Engineer: The target is a calcium/calmodulin-dependent protein kinase II association-domain protein: MSPNNVETELIELNQKLLNGIAAGNYELYESLIDASITCFEPEAVGHLVEGHEFHKYYFDLPTSSNPVNTTMVRPHVRLLGEDAAVVCYARLTQTLDEDGAPTTAFCEETRVWQKVAGLWKNVHVHRSVN

The starting binder is a nanobody, numbered sequentially along its chain: QVQLVESGGGLVQAGGSLRLSCAASGRTSGILTMAWFRQAPGKEREFVAAVLLRVITVYADSVKGRFTISRDNAKNTVFLQMNSLKPEDTAVYYCAAVKTIYPSGGPGADFYWGQGTQVTVSS

Folding the sequences together gives this model.
Amino acid sequence: MSPNNVETELIELNQKLLNGIAAGNYELYESLIDASITCFEPEAVGHLVEGHEFHKYYFDLPTSSNPVNTTMVRPHVRLLGEDAAVVCYARLTQTLDEDGAPTTAFCEETRVWQKVAGLWKNVHVHRSVN
Amino acid sequence: QVQLVESGGGLVQAGGSLRLSCAASGRTSGILTMAWFRQAPGKEREFVAAVLLRVITVYADSVKGRFTISRDNAKNTVFLQMNSLKPEDTAVYYCAAVKTIYPSGGPGADFYWGQGTQVTVSS
């Protein structure tokens, strides 16, 4: 597969992952991540966390029926040989807050993807908020 | 909105013990991390201990072996057992809670702070 096709595939997979998160689709999320994924997330207060079992709690929280739109702003893919890549972007999330007012949330994400046995898996995420 | 109320601070002699508690109330759904920070006069606020993501305990090096953090997830309450206290532990201790903005681990998180409780360790 040419580099252009691989970059397009990774952008599509990353968007699919973000849409699955926004929709609360844990099964889809779990299918796209590695079981030993490493994470820097604001909720962990600067500590690196390994594994995905704690993410199930996120998906079990009460959900709103409010519409959610997730956009990757200017996504960049850096191929690291044939079986690994880094995907970087700003992530915009547009929805309604608890009072029904429109909100836009912004964060920066770096995700490392690795192809294992022919399947791309997200193996690392660094999420920063401003 | 989340409100955090600390208790258990006070004056203690070096070598003594105190147990701090912090209860969260209000819209507590989505609180993933509860933590303790402290601030001595004229110094920056520093991390002490946390229960990350409801299950993982972490400590600053300066308190390992002397302090134990625990959390009652059902009551959204976090505790800090402080043993072998030193004058250097003198500070205002602040409870913090980190709530996810989106149930599925969305882009941001809200941080909530208590008013603090004074711990004074005399020689």

Where do they meet?

Analyst: The binder covers target Glu43, Ala44, Val45 and His47 and the aromatic helix residues Phe54, Tyr57 and Tyr58. Its CDR3 reaches the target strands bearing Thr93, Ala105 and Arg127. Every structure and binding effect here is computed, not measured.

Engineer: The first step is S104T in CDR3, where the serine rests against target Phe59. Would it raise or lower binding?

Analyst: Lower it, the prediction says. The threonine meets target Thr63 instead. Binder Tyr102 gains contacts, but binder Gly106 loses its backbone hydrogen bond to target Arg127, so the branched side chain may shift the loop. The start remains the incumbent, the best design so far and the base for each step.

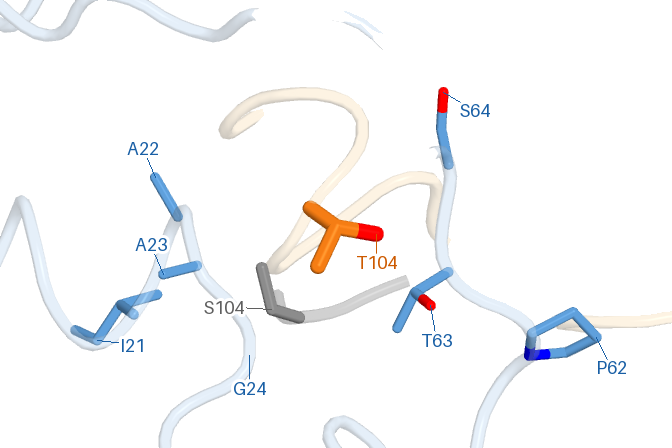
S104T near target Pro62, Thr63 and Ser64, with the old binder laid onto the new pose, the old side chain gray, the new one orange and target residues blue. Only one of the repeated predictions is pictured each time, with dashes for its possible hydrogen bonds; the discussion ignores those that don't recur across predictions.

Engineer: Binder Ile31 in CDR1 grazes target Tyr57, and Leu53 in CDR2 lies against target Glu43, Val49 and Phe54. Does I31Y/L53I bind better?

Analyst: No, predicted binding is far worse, and no reliable pose emerges. Added bulk at 31 or branching near the backbone at 53 could spoil the fit.

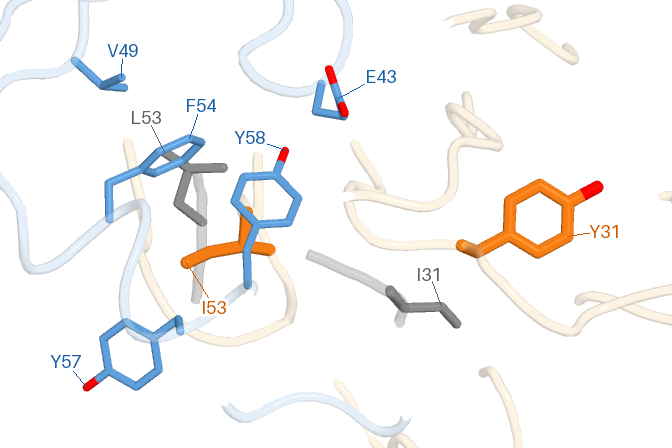
I31Y/L53I with target Glu43, Phe54 and Tyr57.

Engineer: Binder Leu52 in CDR2 contacts target Ala44, Val45 and His47. True or false: L52N changes binding very little.

Analyst: False; modelled binding deteriorates sharply, and the binder cannot be placed with confidence. A polar amide probably makes a poor substitute for leucine on this largely nonpolar patch.

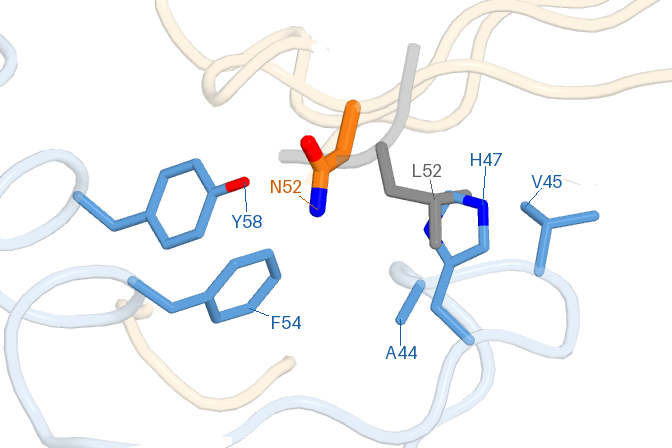
L52N beside target Ala44, Val45 and His47.

Engineer: In CDR3, Thr100 hydrogen-bonds to target Glu43, and Pro107 sits on target Thr93, Ala105 and Cys107. Would T100V/P107T outcompete the incumbent?

Analyst: Plausibly not; they are predicted to be evenly matched, so the incumbent stays. The valine touches target Glu43 and Tyr58 without that hydrogen bond, while the new threonine bonds to target Arg91 and Thr93. Gains and losses may cancel.

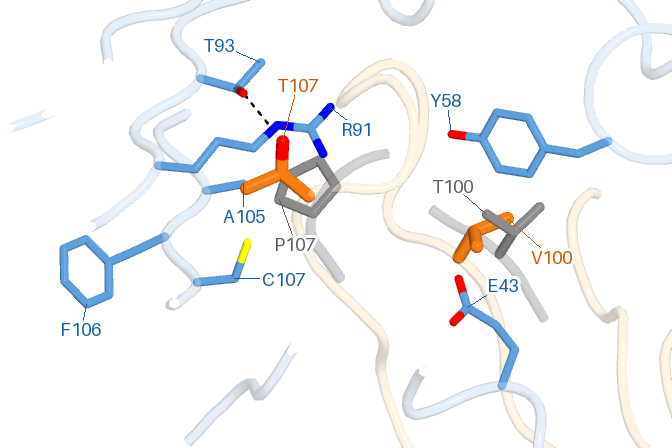
T100V/P107T with target Glu43, Tyr58, Arg91 and Thr93.

Engineer: In CDR2, Arg54 hydrogen-bonds to target Tyr57 and Ile56 skims target Val49. In CDR3, Pro107 lies on the target strands and Ala109 on target Glu43. Where does R54G/I56L/P107A/A109V land?

Analyst: Above the incumbent in predicted binding, so all four edits carry forward. Binder Leu56 now meets target Val49, and binder Val109 spans target Pro42 and Glu43. The glycine gives up the hydrogen bond, and the alanine keeps only target Thr93. Better nonpolar packing may outweigh those losses, though no single edit can take the credit.

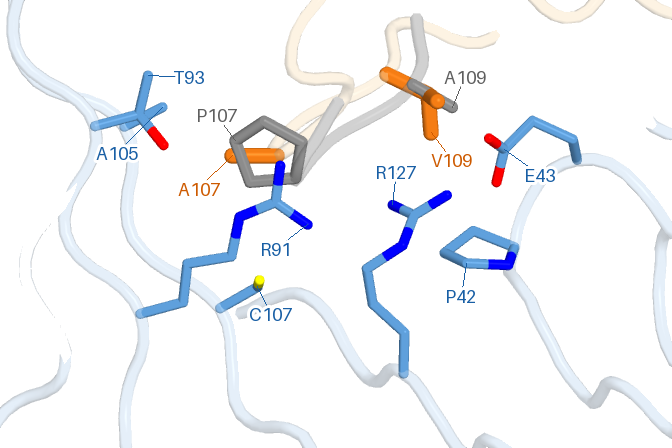
P107A/A109V with target Pro42, Glu43 and Thr93.

Engineer: Binder Ala50 and Val55 lightly brush target Val45 and Phe54, respectively, while binder Val98 contacts target Glu43 and binder Tyr102 target Thr95. Would A50T/V55L/V98Q/Y102S raise or lower binding?

Analyst: Lower it greatly, by prediction. With no dependable pose, the contacts cannot explain the drop.

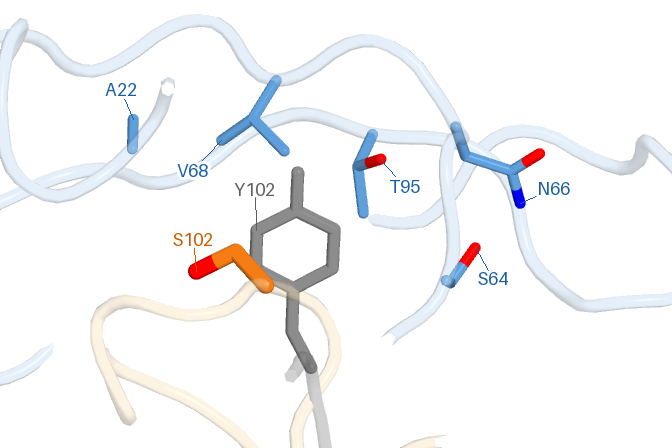
Y102S near target Val68 and Thr95.

Engineer: Binder Arg27 forms a salt bridge with target Glu98. Binder Gly30 is just within reach of target Leu61, as are binder Gly54 of target Tyr57 and binder Gly108 of target Ala105. Does R27G/G30R/G54N/G108T improve binding?

Analyst: No, it is expected to bind much worse. The asparagine bonds to target Tyr57 and the threonine meets target Ala105, but the salt bridge disappears and the new arginine finds no lasting partner. Binder Leu32 also leaves target Glu43, so a disturbed CDR1 may contribute.

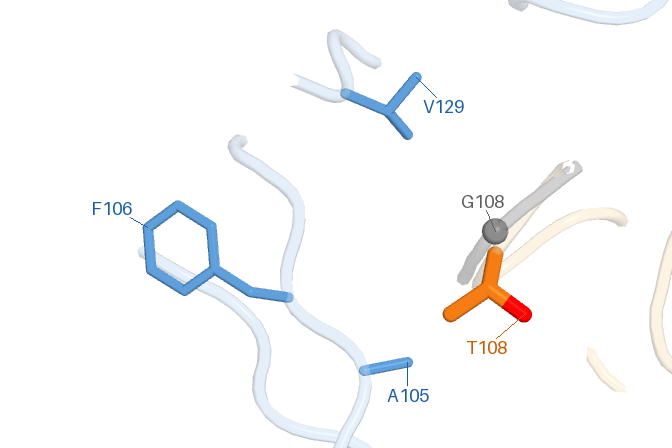
G108T beside target Ala105, Phe106 and Val129.

Engineer: Thr33 in CDR1 hydrogen-bonds to the backbone of target Glu43. True or false: T33R makes little difference.

Analyst: False; predicted binding falls steeply, leaving no trustworthy pose. Arginine is probably too long for a spot where a short hydroxyl-bearing side chain reaches the target backbone.

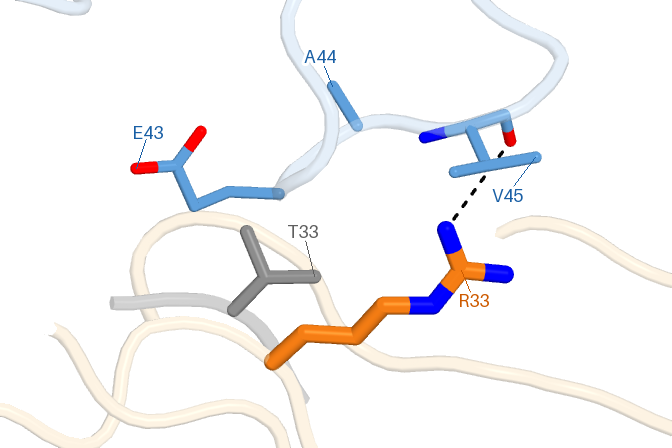
T33R with target Glu43, Ala44 and Val45.

Engineer: Binder Leu53 now leans on target Phe54 and Tyr57. Would L53Y outcompete the incumbent?

Analyst: Yes, the prediction is that it would, and it becomes the incumbent. The tyrosine lies against target Glu43, Phe54 and His55 and hydrogen-bonds to target Glu41. Its ring likely fills this partly aromatic site better, while its hydroxyl suits the acidic edge.

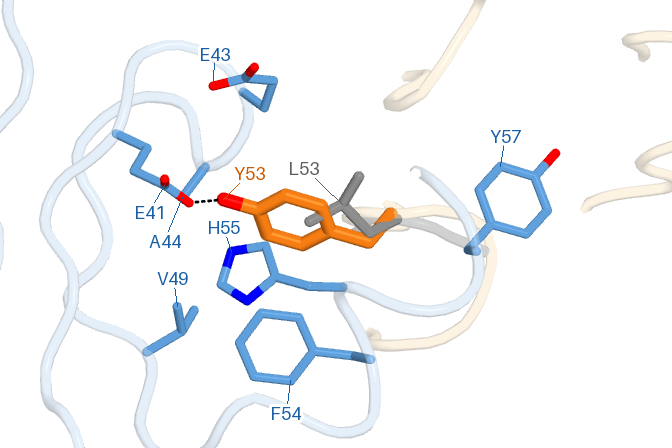
L53Y among target Glu41, Glu43, Phe54 and His55.

Engineer: G30S/Y53F/S104T/G105L replaces that tyrosine. Binder Gly30 and Ser104 make only glancing contacts, and the backbone of binder Gly105 bonds to target Tyr58 and Arg91. Where does this variant land?

Analyst: Below the incumbent, as modelled. The phenylalanine keeps the ring contacts but cannot hydrogen-bond to target Glu41. The leucine reaches target Ala22 but loses the bond to target Tyr58. Either loss may matter, as may S104T, which was unfavorable alone.

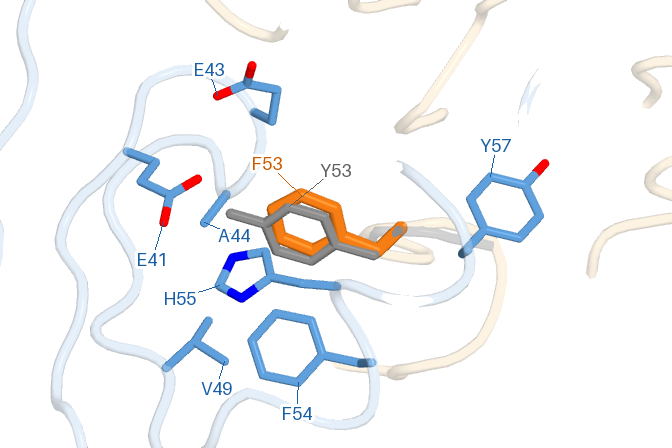
Y53F among target Glu41, Phe54 and His55.

Engineer: Binder Tyr53 still bonds to target Glu41, and binder Tyr102 contacts target Thr95, Thr103 and Ala105. Would Y53W/Y102V raise or lower binding?

Analyst: Raise it, according to the prediction, and both edits are kept. The tryptophan spreads across target Glu41, Glu43, Ala44, Phe54 and His55, while the valine retains only target Thr95. The broader ring may repay the lost hydrogen bonding, but this step does not separate the edits.

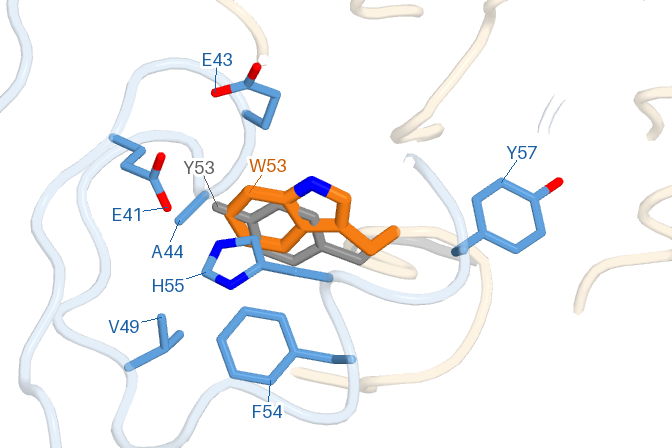
Y53W with target Glu41, Glu43, Ala44, Phe54 and His55.

Engineer: Binder Trp53 covers that patch, and binder Ala107 now touches target Arg91. Does W53L/A107P bind better?

Analyst: No, computed binding is far worse. The proline regains its strand contacts, but the leucine misses target Glu41, Ala44 and His55, and binder Gly105 loses its bond to target Tyr58. Losing the large ring is probably part of the cost.

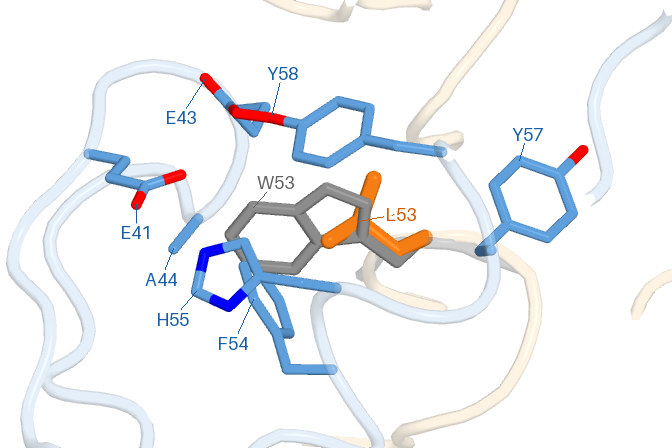
W53L with target Glu43, Phe54, Tyr57 and Tyr58.

Engineer: Binder Thr33 both presses against target Glu43 and bonds to its backbone. True or false: T33S changes binding very little.

Analyst: False; predicted binding deteriorates badly. The serine hardly reaches target Glu43, and binder Lys99 loses its salt bridge to target Glu98. Threonine's methyl group likely supplies packing and holds the hydroxyl in position.

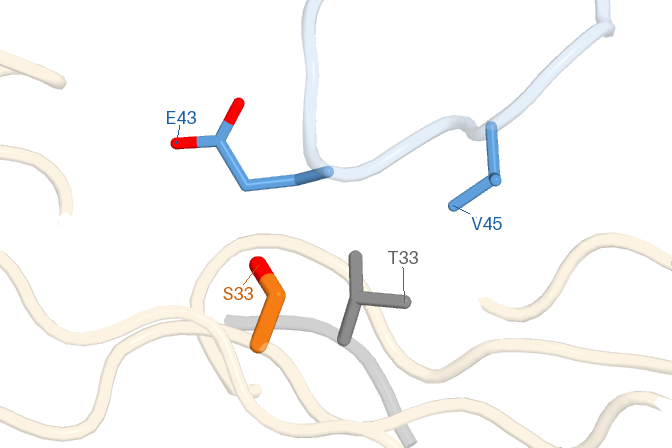
T33S beside target Glu43 and Val45.

Engineer: Binder Leu52 rests on target Ala44, and Phe111 in CDR3 grazes target Pro42 and Val45. Would L52F/F111V outcompete the incumbent?

Analyst: No, it is expected to lose heavily. The new phenylalanine adds target Val45, His47 and Val49, yet the valine makes no stable contact and binder Thr33 stops packing against target Glu43. The extra bulk may displace useful neighbors, or the ring at 111 may have supported CDR3.

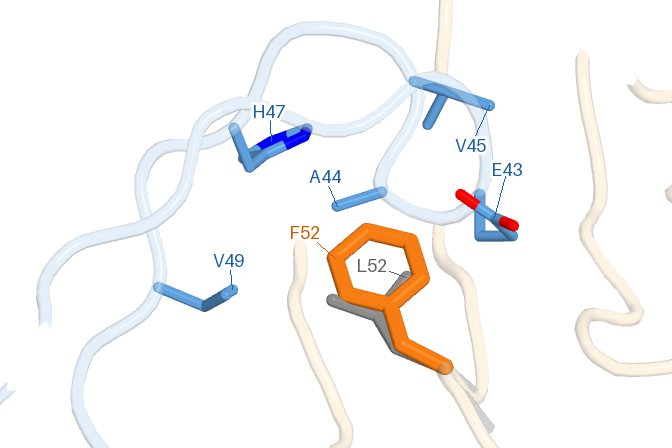
L52F with target Ala44, Val45, His47 and Val49.

Engineer: W53L/G54R/V102L/V109A removes the binder's ring from target Phe54 and His55. Binder Gly54 skims target Tyr57, binder Val102 meets target Thr95, and binder Val109 covers target Pro42 and Glu43. Where does it land?

Analyst: Far below the incumbent in predicted binding. The arginine reaches target Tyr57 and the alanine keeps both partners, but binder Leu53 loses target Glu41, Ala44 and His55, and binder Leu102 scarcely meets target Thr95. Poorer packing is a plausible cause.

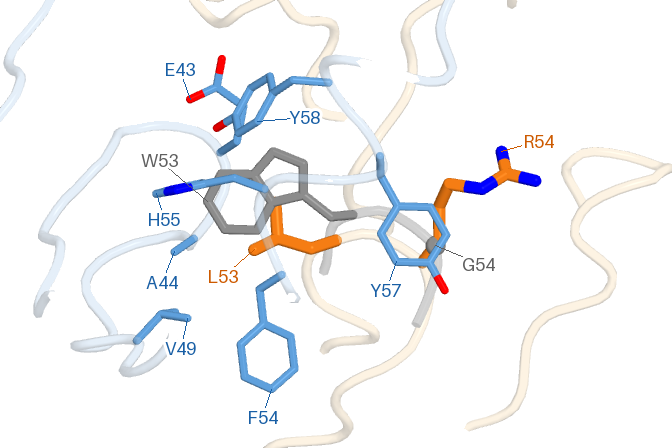
W53L/G54R near target Val49, Phe54, Tyr57 and Tyr58.

Engineer: Binder Gly54 and Val109 sit as before, the backbone of binder Ser104 bonds to target Tyr58, and binder Ala107 touches target Arg91. Would G54R/S104G/A107G/V109A raise or lower binding?

Analyst: Lower it, as modelled. The arginine meets target Tyr57 and the glycines make backbone bonds to target Tyr58 and Arg127, but position 107 loses target Arg91 and position 109 loses target Glu43. Smaller side chains may leave CDR3 too flexible.

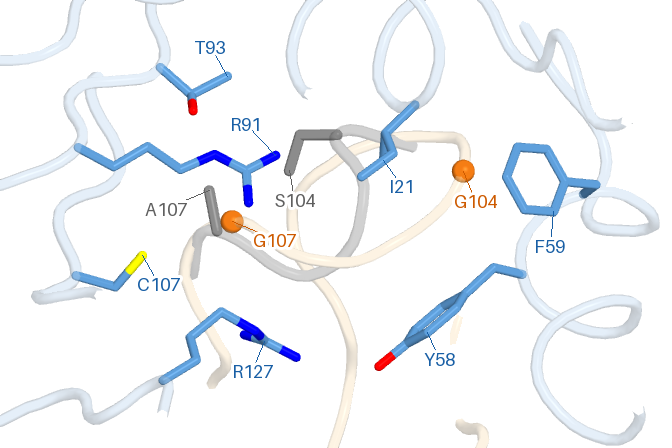
S104G/A107G with target Tyr58, Arg91 and Arg127.

Engineer: Binder Trp53 spans target Glu41, Glu43, Ala44, Phe54 and His55. Does W53L alone improve binding?

Analyst: No, it is predicted to bind worse. The leucine contacts target Glu43, Phe54 and Tyr57, while binder Thr33 and Val109 lose their packing against target Glu43. This isolates tryptophan's advantage over leucine and suggests that the ring also helps seat the other loops.

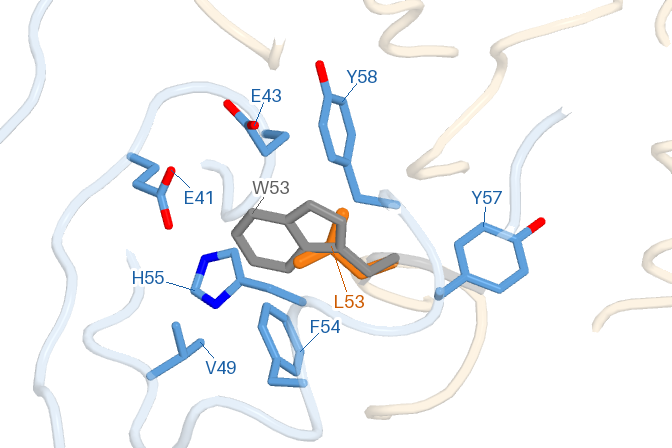
W53L among target Glu41, Glu43, Phe54 and Tyr57.

Engineer: Binder Gly54 is near target Tyr57, and binder Lys99 pairs with target Glu98. The backbones of binder Ser104 and Gly106 bond to target Tyr58 and Arg127, respectively. True or false: G54R/K99R/S104D/G106R changes little.

Analyst: False; computed binding drops a long way. Binder Arg54 meets target Tyr57, binder Asp104 meets target Ala22 and Thr93, and binder Arg106 meets target Ile21 and Tyr58. However, the salt bridge from 99 and the backbone bond from 104 are gone. Crowding charged groups against partly nonpolar surface may add to the cost.

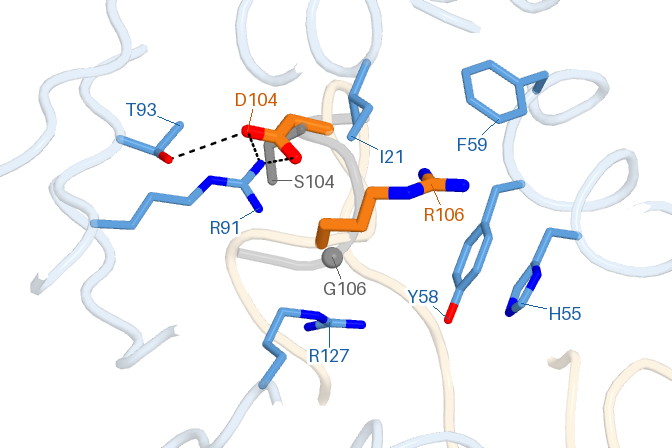
S104D/G106R with target Ile21, Tyr58, Thr93 and Arg127.

Engineer: Which design is best overall?

Analyst: The one carrying L53W/R54G/I56L/Y102V/P107A/A109V, which has a confidently modelled interface and is predicted to bind far better than the start: QVQLVESGGGLVQAGGSLRLSCAASGRTSGILTMAWFRQAPGKEREFVAAVLWGVLTVYADSVKGRFTISRDNAKNTVFLQMNSLKPEDTAVYYCAAVKTIVPSGGAGVDFYWGQGTQVTVSS

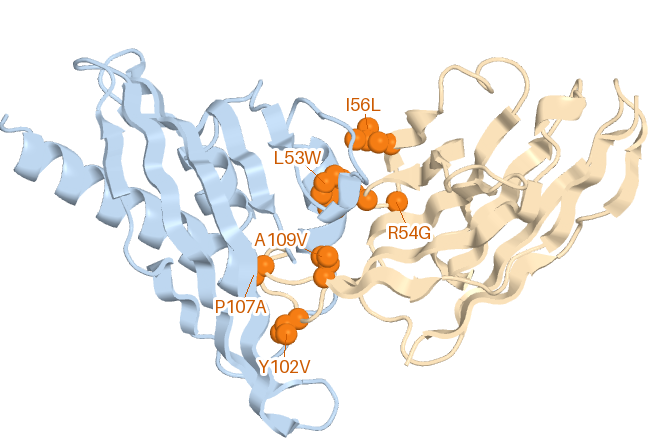
The whole final complex, with the target pale blue, the binder pale orange and side chains that differ from the start as orange spheres.

Engineer: What does this target want from a binder?

Analyst: The predictions favor close packing around target Glu43 and the neighboring aromatic helix. Single edits give the clearest evidence. Binder position 53 does better with a large aromatic, tyrosine or tryptophan, than with leucine. Position 33 favors threonine, bonded to the target backbone, and position 52 favors nonpolar leucine against target Ala44.

Grouped edits suggest, less firmly, keeping binder Gly54 and Leu56, binder Val109 against target Pro42 and Glu43, and the salt bridges from binder Arg27 and Lys99 to target Glu98. They also favor small residues at binder positions 104 to 107, a stretch whose backbone bonds to target Tyr58 and Arg127.

The predictions argue against serine or arginine at 33, asparagine at 52, threonine at 104 and, more tentatively, bulky or charged side chains in that CDR3 stretch. They generally disfavor adding contacts at the expense of the packing around target Glu43 or those backbone hydrogen bonds.